# Reading the interface between a minibinder and a PASTA domain-containing protein

The target is a PASTA domain-containing protein from Mycolicibacterium diernhoferi, and the sequence used here may represent just one domain of it. Its binding site is a patch of strands and neighbouring loops that mixes nonpolar side chains, charged groups and exposed backbone.

Target sequence: MSVALAPAANAAPSVWVMPDLQGMNLAKAQELYSSTVGESGPWLEYISNAGPYAGSVRSLSVWQVCKQSPSPGRKINAKSWTAVAVNRPGQC

The binder is a helical minibinder of 86 residues.

Starting sequence: MEKLLEKFEKTFNKYVKTRSKKEEDEIESILQEFSEKYFGKKVKNPELDDKFRNLGFYALAFGHDPSFRKKVEQALKELKEVVKKQ

A model of the two together, with the target as the first chain:
């Protein structure tokens, strides 16, 4: 069962390119983000205009991404902080 | 940690005045460096994590809404206090 060690030791990077999520519906933005970084990437965090936090963002499909951090195209890894600021559609 | 927060403060103060992409990119780089070095569940300082997350959230909000300026400043002050207390 040496396979588990060999694949983890190869040059396959845990570095991704931050996708462009700006303007997207948040549910679709999360899907694109997840497809980019998979399960090993950092969790995407959300802040609404009502204040910080994922706790206040209950239904993803009702929000639009206004701004993201880091910017599209930036390299990220598992320790990166990745977040989007969201508002109701048209309220950016 | 302290040097990164000093750099954040200087860059943010300039960003408030310029609103330029250059300062925005530098803020982003500082937050990412802090995150990569100090953020995460293996860090045994949850107060540090909470204060960093607040700073990051308000800095991001400030990028599209300048009314968050004072919240960034307060979050930075609180993070500095945590860093000093260790």
């Amino acid at each position: 069962m040496s396979v588990a060690l060999a694949p983890a030791a190869n040059a396959a990077p845990s570095v991704w390119v931050m996708p462009d999520l700006q303007g997207m519906n948040l549910a679709k933005a999360q899907e694109l983000y997840s497809s980019t970084v998979g399960e090993s990437g950092p969790w995407l965090e959300y802040i609404s205009n009502a204040g910080p936090y994922a706790g206040s963002v209950r239904s993803l499909s009702v929000w639009q991404v206004c701004k993201q951090s880091p910017s599209p195209g930036r390299k990220i890894n598992a320790k990166s902080w990745t977040a989007v600021a969201v508002n109701r559609p048209g309220q950016c | 940690m302290e040097k990164l927060l000093e750099k954040f403060e200087k860059t943010f103060n300039k960003y408030v005045k310029t609103r330029s992409k250059k300062e925005e990119d530098e803020i982003e780089s500082i937050l990412q460096e802090f995150s990569e070095k100090y953020f995460g569940k293996k860090v045994k300082n949850p107060e540090l994590d909470d204060k960093f997350r607040n700073l990051g959230f308000y800095a991001l909000a400030f990028g599209h809404d300048p009314s968050f300026r004072k919240k960034v400043e307060q979050a930075l002050k609180e993070l500095k206090e945590v860093v000093k207390k260790q």

All structures and binding changes described here are computed from predicted interfaces, and none is measured.

At the start, the binder's helix 2 makes largely polar contacts around target P70, S71, R74 and the backbone of W81. Helix 3 lies across the strands, meeting target I47, K67 to S69 and A83 to A85. Each variant is made from the best design so far, called the template, and compared with it. Mutations always refer to the binder.

## Helix 2 beside target S71 and R74

For D25T, the prediction is weaker binding than the starting design. Binder D25 only grazes target S71 and R74, and threonine keeps just the glancing contact with R74. Nearby, binder Q32 shifts its packing from target P70 to S80. Removing a negative charge near an arginine may be the cost, since charges can attract without close contact. The template keeps D25.

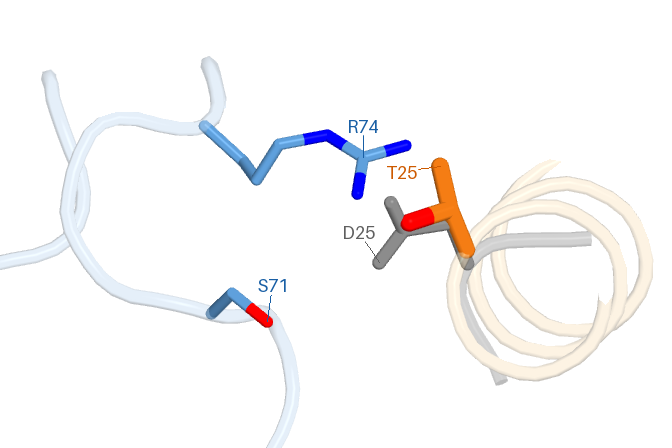
D25T beside target S71 and R74, with the old side chain in gray, the new one in orange and target residues in blue. In every panel, a dashed line is a polar contact in that particular model; a bond that most other predictions lack is treated as absent in the text.

## Helix 3 over the strands and target W81

If H64Y were made, binding would probably be greatly improved. Binder H64 rests against target K67 alone, whereas tyrosine also reaches C66, A85 and C92. The longer aromatic side chain appears to cover a largely nonpolar patch that histidine leaves open, outweighing a lost contact between binder F39 and target W81. This variant becomes the template.

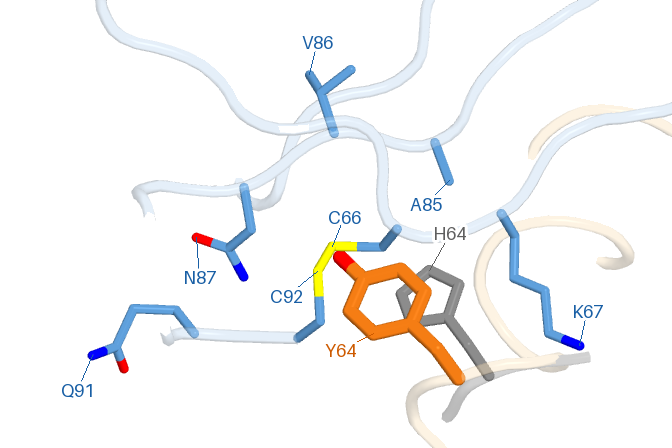
H64Y among target C66, K67, A85, C92 and their neighbours.

Once G56A/G63S is introduced, the predicted interaction weakens sharply. Alanine at binder position 56 presses against target W81, which glycine only brushed, while position 63 stays at the fringe of target K67. These contacts do not explain so large a loss, and the pair alone cannot show which mutation is responsible. The template is unchanged.

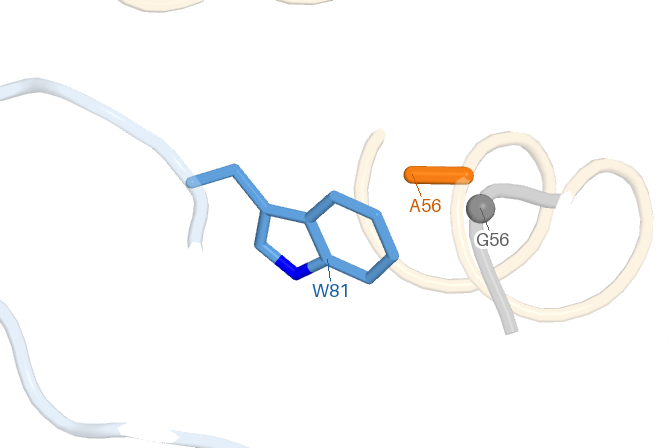
G56A, from the G56A/G63S variant, beside target W81.

With G56A alone, the computed call is weakened binding, though less severely than for the pair. The added methyl group again meets target W81, so an extra contact need not be a favourable one; it may crowd this part of the template. The comparison also suggests that G63S carries a cost of its own. The variant is set aside.

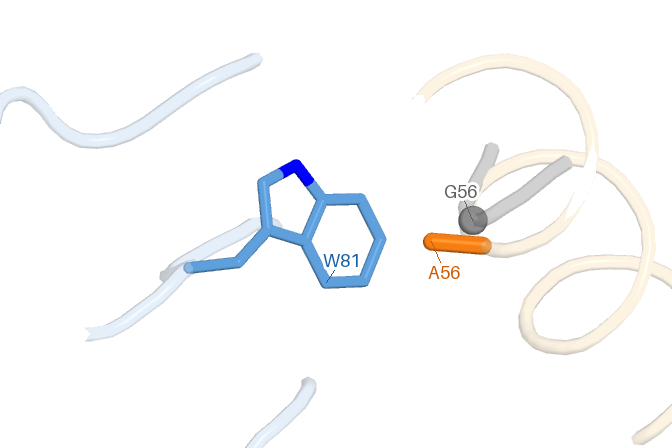
The single mutation G56A next to target W81.

## Helix 2 along the target backbone

If Q32I were made, binding would probably be badly compromised. Binder Q32 lies against target P70 and hydrogen-bonds to the backbone of W81. Isoleucine preserves the packing but has no polar side-chain group for the bond. Binder S35 also loses its bonds to the backbone of target K79 and W81, and binder E28 stops packing against R74. Although binder F39 regains target W81, that seems poor compensation for a disrupted polar network. Q32 stays.

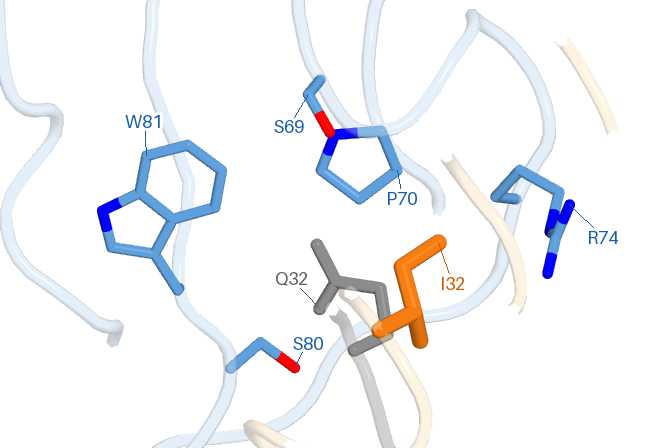
Q32I with target S69, P70, R74, S80 and W81.

## The centre of the strand surface and its flanks

Once G56Q/L60F is introduced, modelled binding falls steeply, and the binder can no longer be placed reliably on the target. In the template, binder L60 nestles among target K67, Q68, S69, W81, A83, V84 and A85. A rigid phenyl ring may not fit there, and glutamine at position 56 may crowd W81. Without a dependable structure, both ideas remain inferences. Neither mutation is kept.

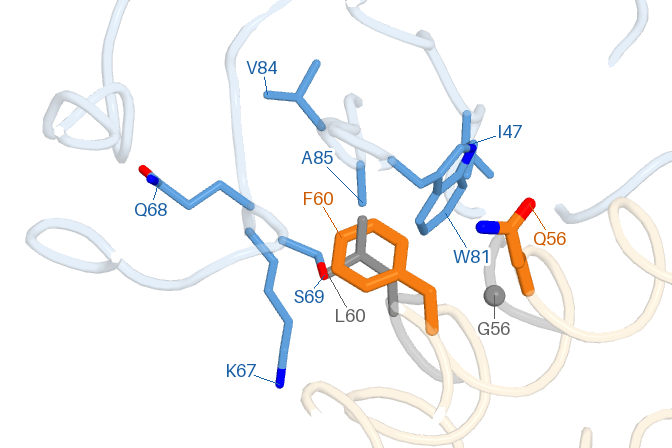
L60F and G56Q with target I47, K67 to S69, W81, V84 and A85.

For E36W/L60R, the prediction is much weaker binding, again with no trustworthy bound arrangement. Binder E36 touches target K79 in the template, so tryptophan removes an acid from beside a lysine. Arginine at position 60 would put a positive charge into a closely packed spot near target K67. Either could be costly, and the template keeps both original residues.

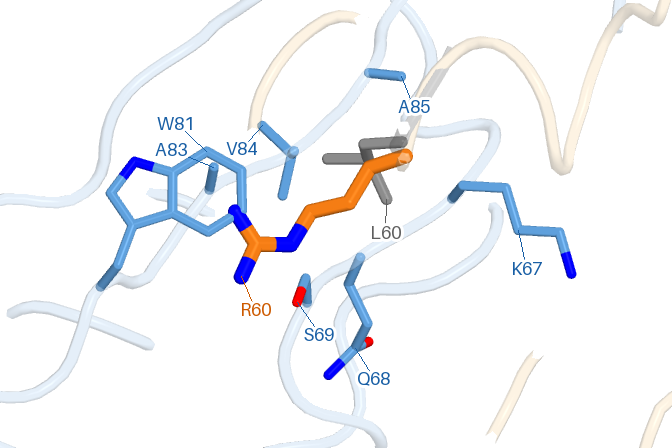
L60R, with the variant laid onto the template's pose, among target K67 to S69, W81 and A83 to A85.

If Q32M/Y64F were made, binding would probably suffer greatly. Binder M32 touches target P70 and R74 but cannot form glutamine's hydrogen bond to the W81 backbone, and binder E28 loses its packing against R74. Binder F64 keeps target K67 and A85 while giving up C66 and C92. Both sites lose something, so the blame cannot be assigned to one. The variant is dropped.

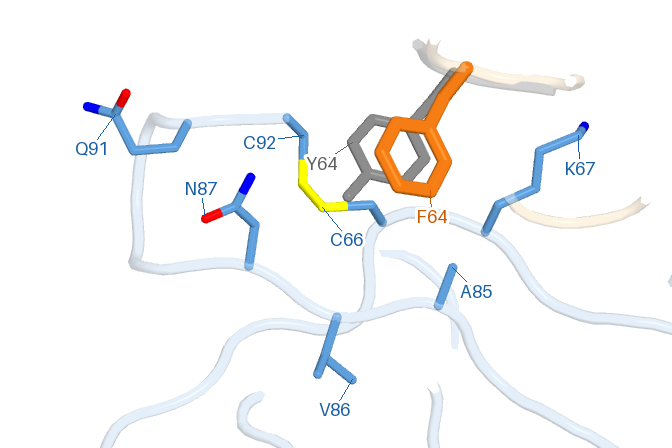
Y64F, from the Q32M/Y64F variant, near target C66, K67, A85 and C92.

## Helix 3 between target I47 and W81

Once G56A/F57L is introduced, the predicted interaction strengthens. Binder F57 contacts target E45, I47, P52 and W81; leucine keeps the last three and trades E45 for Y53. Binder A56 and F39 now rest against W81, and binder A61 reaches I47. In exchange, binder L60 leaves W81, and target R74 loses its packing with binder E28 and its hydrogen bond with S29.

Because G56A alone is unfavourable in the same template, F57L is what turns the result around. Perhaps the smaller leucine lets the helix settle and makes room for the methyl group. Whether alanine itself helps beside leucine is unknown. Both mutations join H64Y in the template.

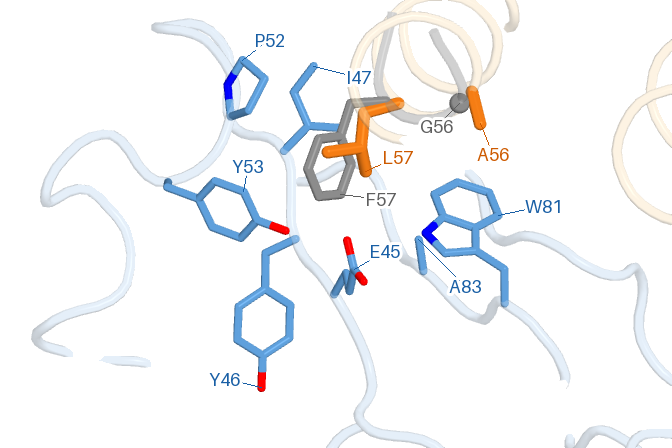
F57L and G56A with target residues including E45, I47, P52, Y53 and W81.

## Around target K67

For E24D/L60Y, the computed call is greatly weakened binding, and the model finds no convincing placement for the binder. Aspartate shortens the side chain with which binder E24 forms a salt bridge to target K67, while tyrosine brings a bulky ring into the space of L60. Three variants that replace L60 have now failed this way. That points to a need for leucine's size and shape, although each also carries a second mutation. The template stands.

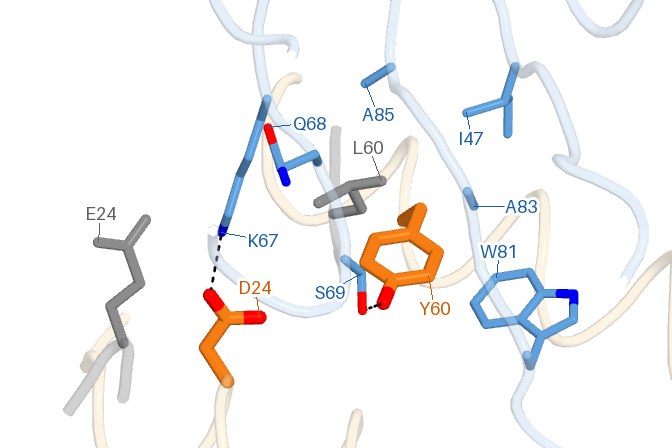
L60Y and E24D with target I47, K67 to S69, W81, A83 and A85.

If E24R were made, binding would probably be compromised. The salt bridge to target K67 gives way to two positive charges close together. Binder S29 recovers its hydrogen bond to target R74, but this apparently does not offset exchanging attraction for repulsion. E24 is retained.

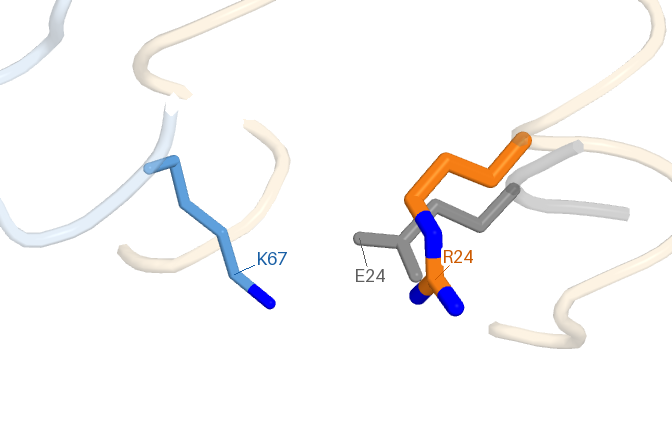
E24R beside target K67.

## The surroundings of target W81

Once L57N is introduced, the modelled interaction weakens. Asparagine hydrogen-bonds to target E45 and W81, but of leucine's four packing partners it packs against only I47. Binder L31 and L60 gain contact with W81 as F39 loses it, and binder R53 no longer packs against E45. A polar group must shed water to enter an interface, and the new bonds probably fail to repay that cost and the lost packing. L57 stays.

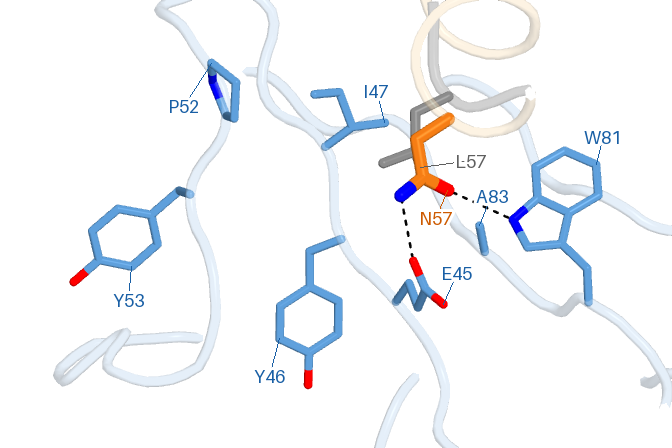
L57N among target E45, I47, P52, Y53 and W81.

For F39H/F52Y, predicted binding is essentially unchanged. In a binder loop, H39 has no lasting target contact where F39 touched W81. On helix 3, Y52 leans on W81 as F52 did. The loop contact therefore looks dispensable and the extra hydroxyl tolerated, though opposing effects could be cancelling. With no clear gain, the template remains as it is.

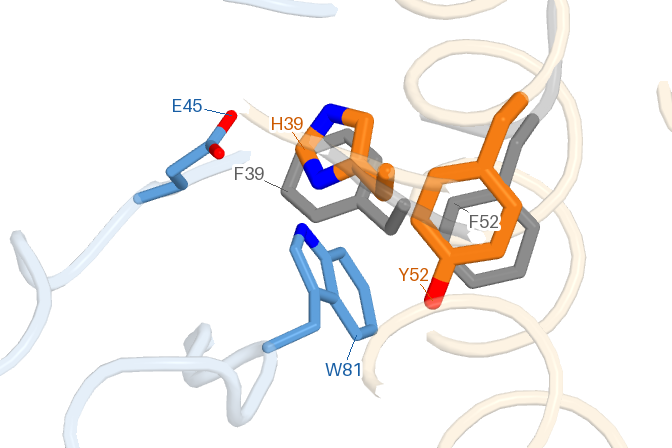
F39H and F52Y with target E45 and W81.

If Q32Y/L57M were made, binding would probably be much poorer. Methionine keeps all of leucine's partners and adds target E45 and Y46. Binder Y32 lies against target P70 and R74 and bonds to the K75 backbone, but gives up the bonds that Q32 makes in this template to S69 and the W81 backbone.

Elsewhere, binder E36 gains a hydrogen bond to target S80, and binder Y64 gains one to the V86 backbone while leaving C92. Binder S35 loses its bond to W81, and E28 its packing against P70. The damage around the W81 backbone resembles that of Q32I and is a plausible cause, but methionine's share is not isolated. Neither mutation carries forward.

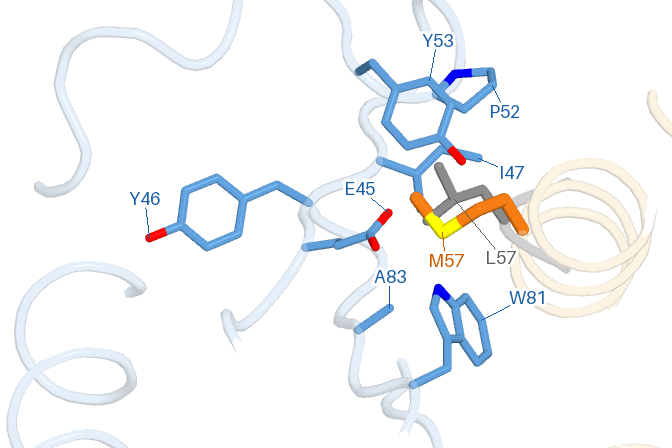
L57M, from the Q32Y/L57M variant, with target E45 to I47, P52, Y53 and W81.

Once S35G/L57N is introduced, the predicted interaction weakens severely. Binder N57 again bonds to target E45 and W81, this time packing against I47 and P52. Glycine at position 35 loses serine's bond to the W81 backbone and makes no stable contact. The loss exceeds that of L57N alone, suggesting that S35 matters, through its hydrogen bond or because glycine tends to destabilise a helix. The template keeps both residues.

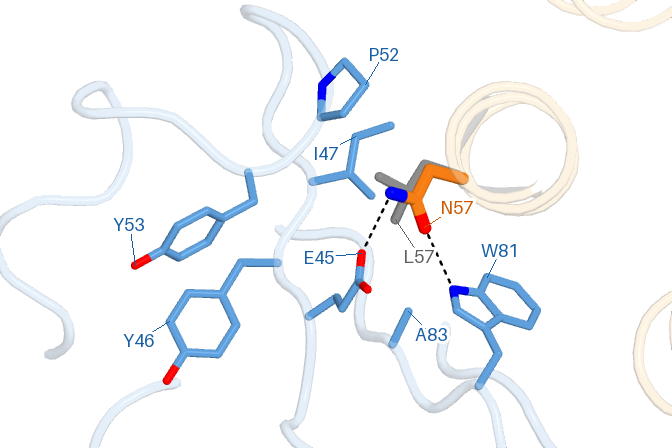
L57N, from the S35G/L57N variant, near target E45, I47, P52 and W81.

## The patch at target C66 and C92

For Y64F alone, the computed call is much weaker binding. Phenylalanine still meets target C66, K67 and A85 and picks up N49, but it loses C92, while binder L57 loses target P52. The only chemical difference is a hydroxyl group, for which the template shows no hydrogen bond to the target. It may extend or position the side chain toward C92, a contact missing from both F64 variants, though the contacts only partly explain the size of the loss. Y64 is retained.

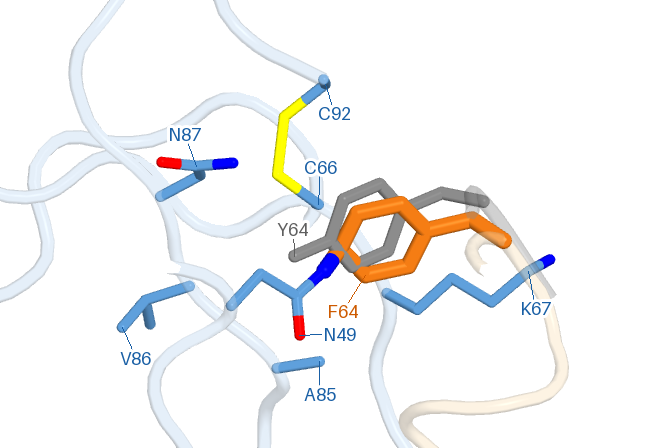
Y64F with target N49, C66, K67, A85 to N87 and C92.

## The whole interface

The best design is G56A/F57L/H64Y. It is predicted to bind far better than the starting design, and its interface is modelled with confidence.

Final sequence: MEKLLEKFEKTFNKYVKTRSKKEEDEIESILQEFSEKYFGKKVKNPELDDKFRNLALYALAFGYDPSFRKKVEQALKELKEVVKKQ

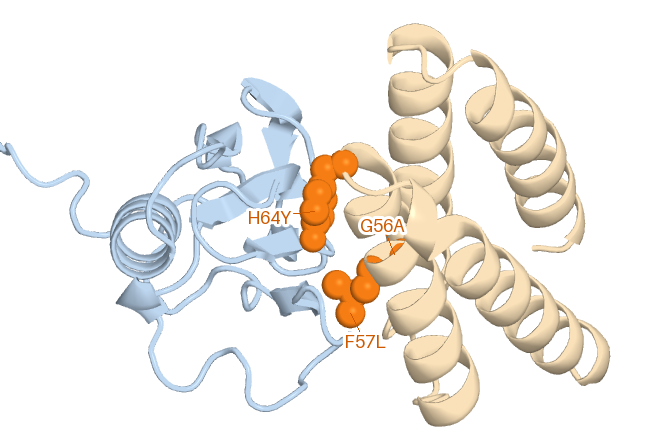
The final complex, with the target in pale blue, the binder in pale orange and the side chains of G56A, F57L and H64Y as orange spheres.

On helix 3, the predictions favour well-fitted packing. Tyrosine at binder position 64, reaching target C66, K67, A85 and C92, gives the clearest gain and far outperforms histidine or phenylalanine. Leucine at 57 suits the surface formed by target I47, P52, Y53 and W81, and alanine at 56 is supported only in its company. Leucine at 60 appears to anchor the centre, although that evidence comes from paired mutations.

On helix 2, the predictions favour polar partners: glutamine at 32 and serine at 35 for the backbone of target W81, glutamate at 24 opposite K67, and aspartate at 25 near R74. Binder positions 39 and 52 appear more forgiving.

The changes to avoid are a positive charge at binder position 24, nonpolar or aromatic replacements at 32, asparagine at 57 and, on less direct evidence, glycine at 35, serine at 63, and aromatic or positively charged residues at 60. In these models, extra contacts or hydrogen bonds are no guarantee of better binding; the side chain must also suit the shape and chemistry of the patch it faces.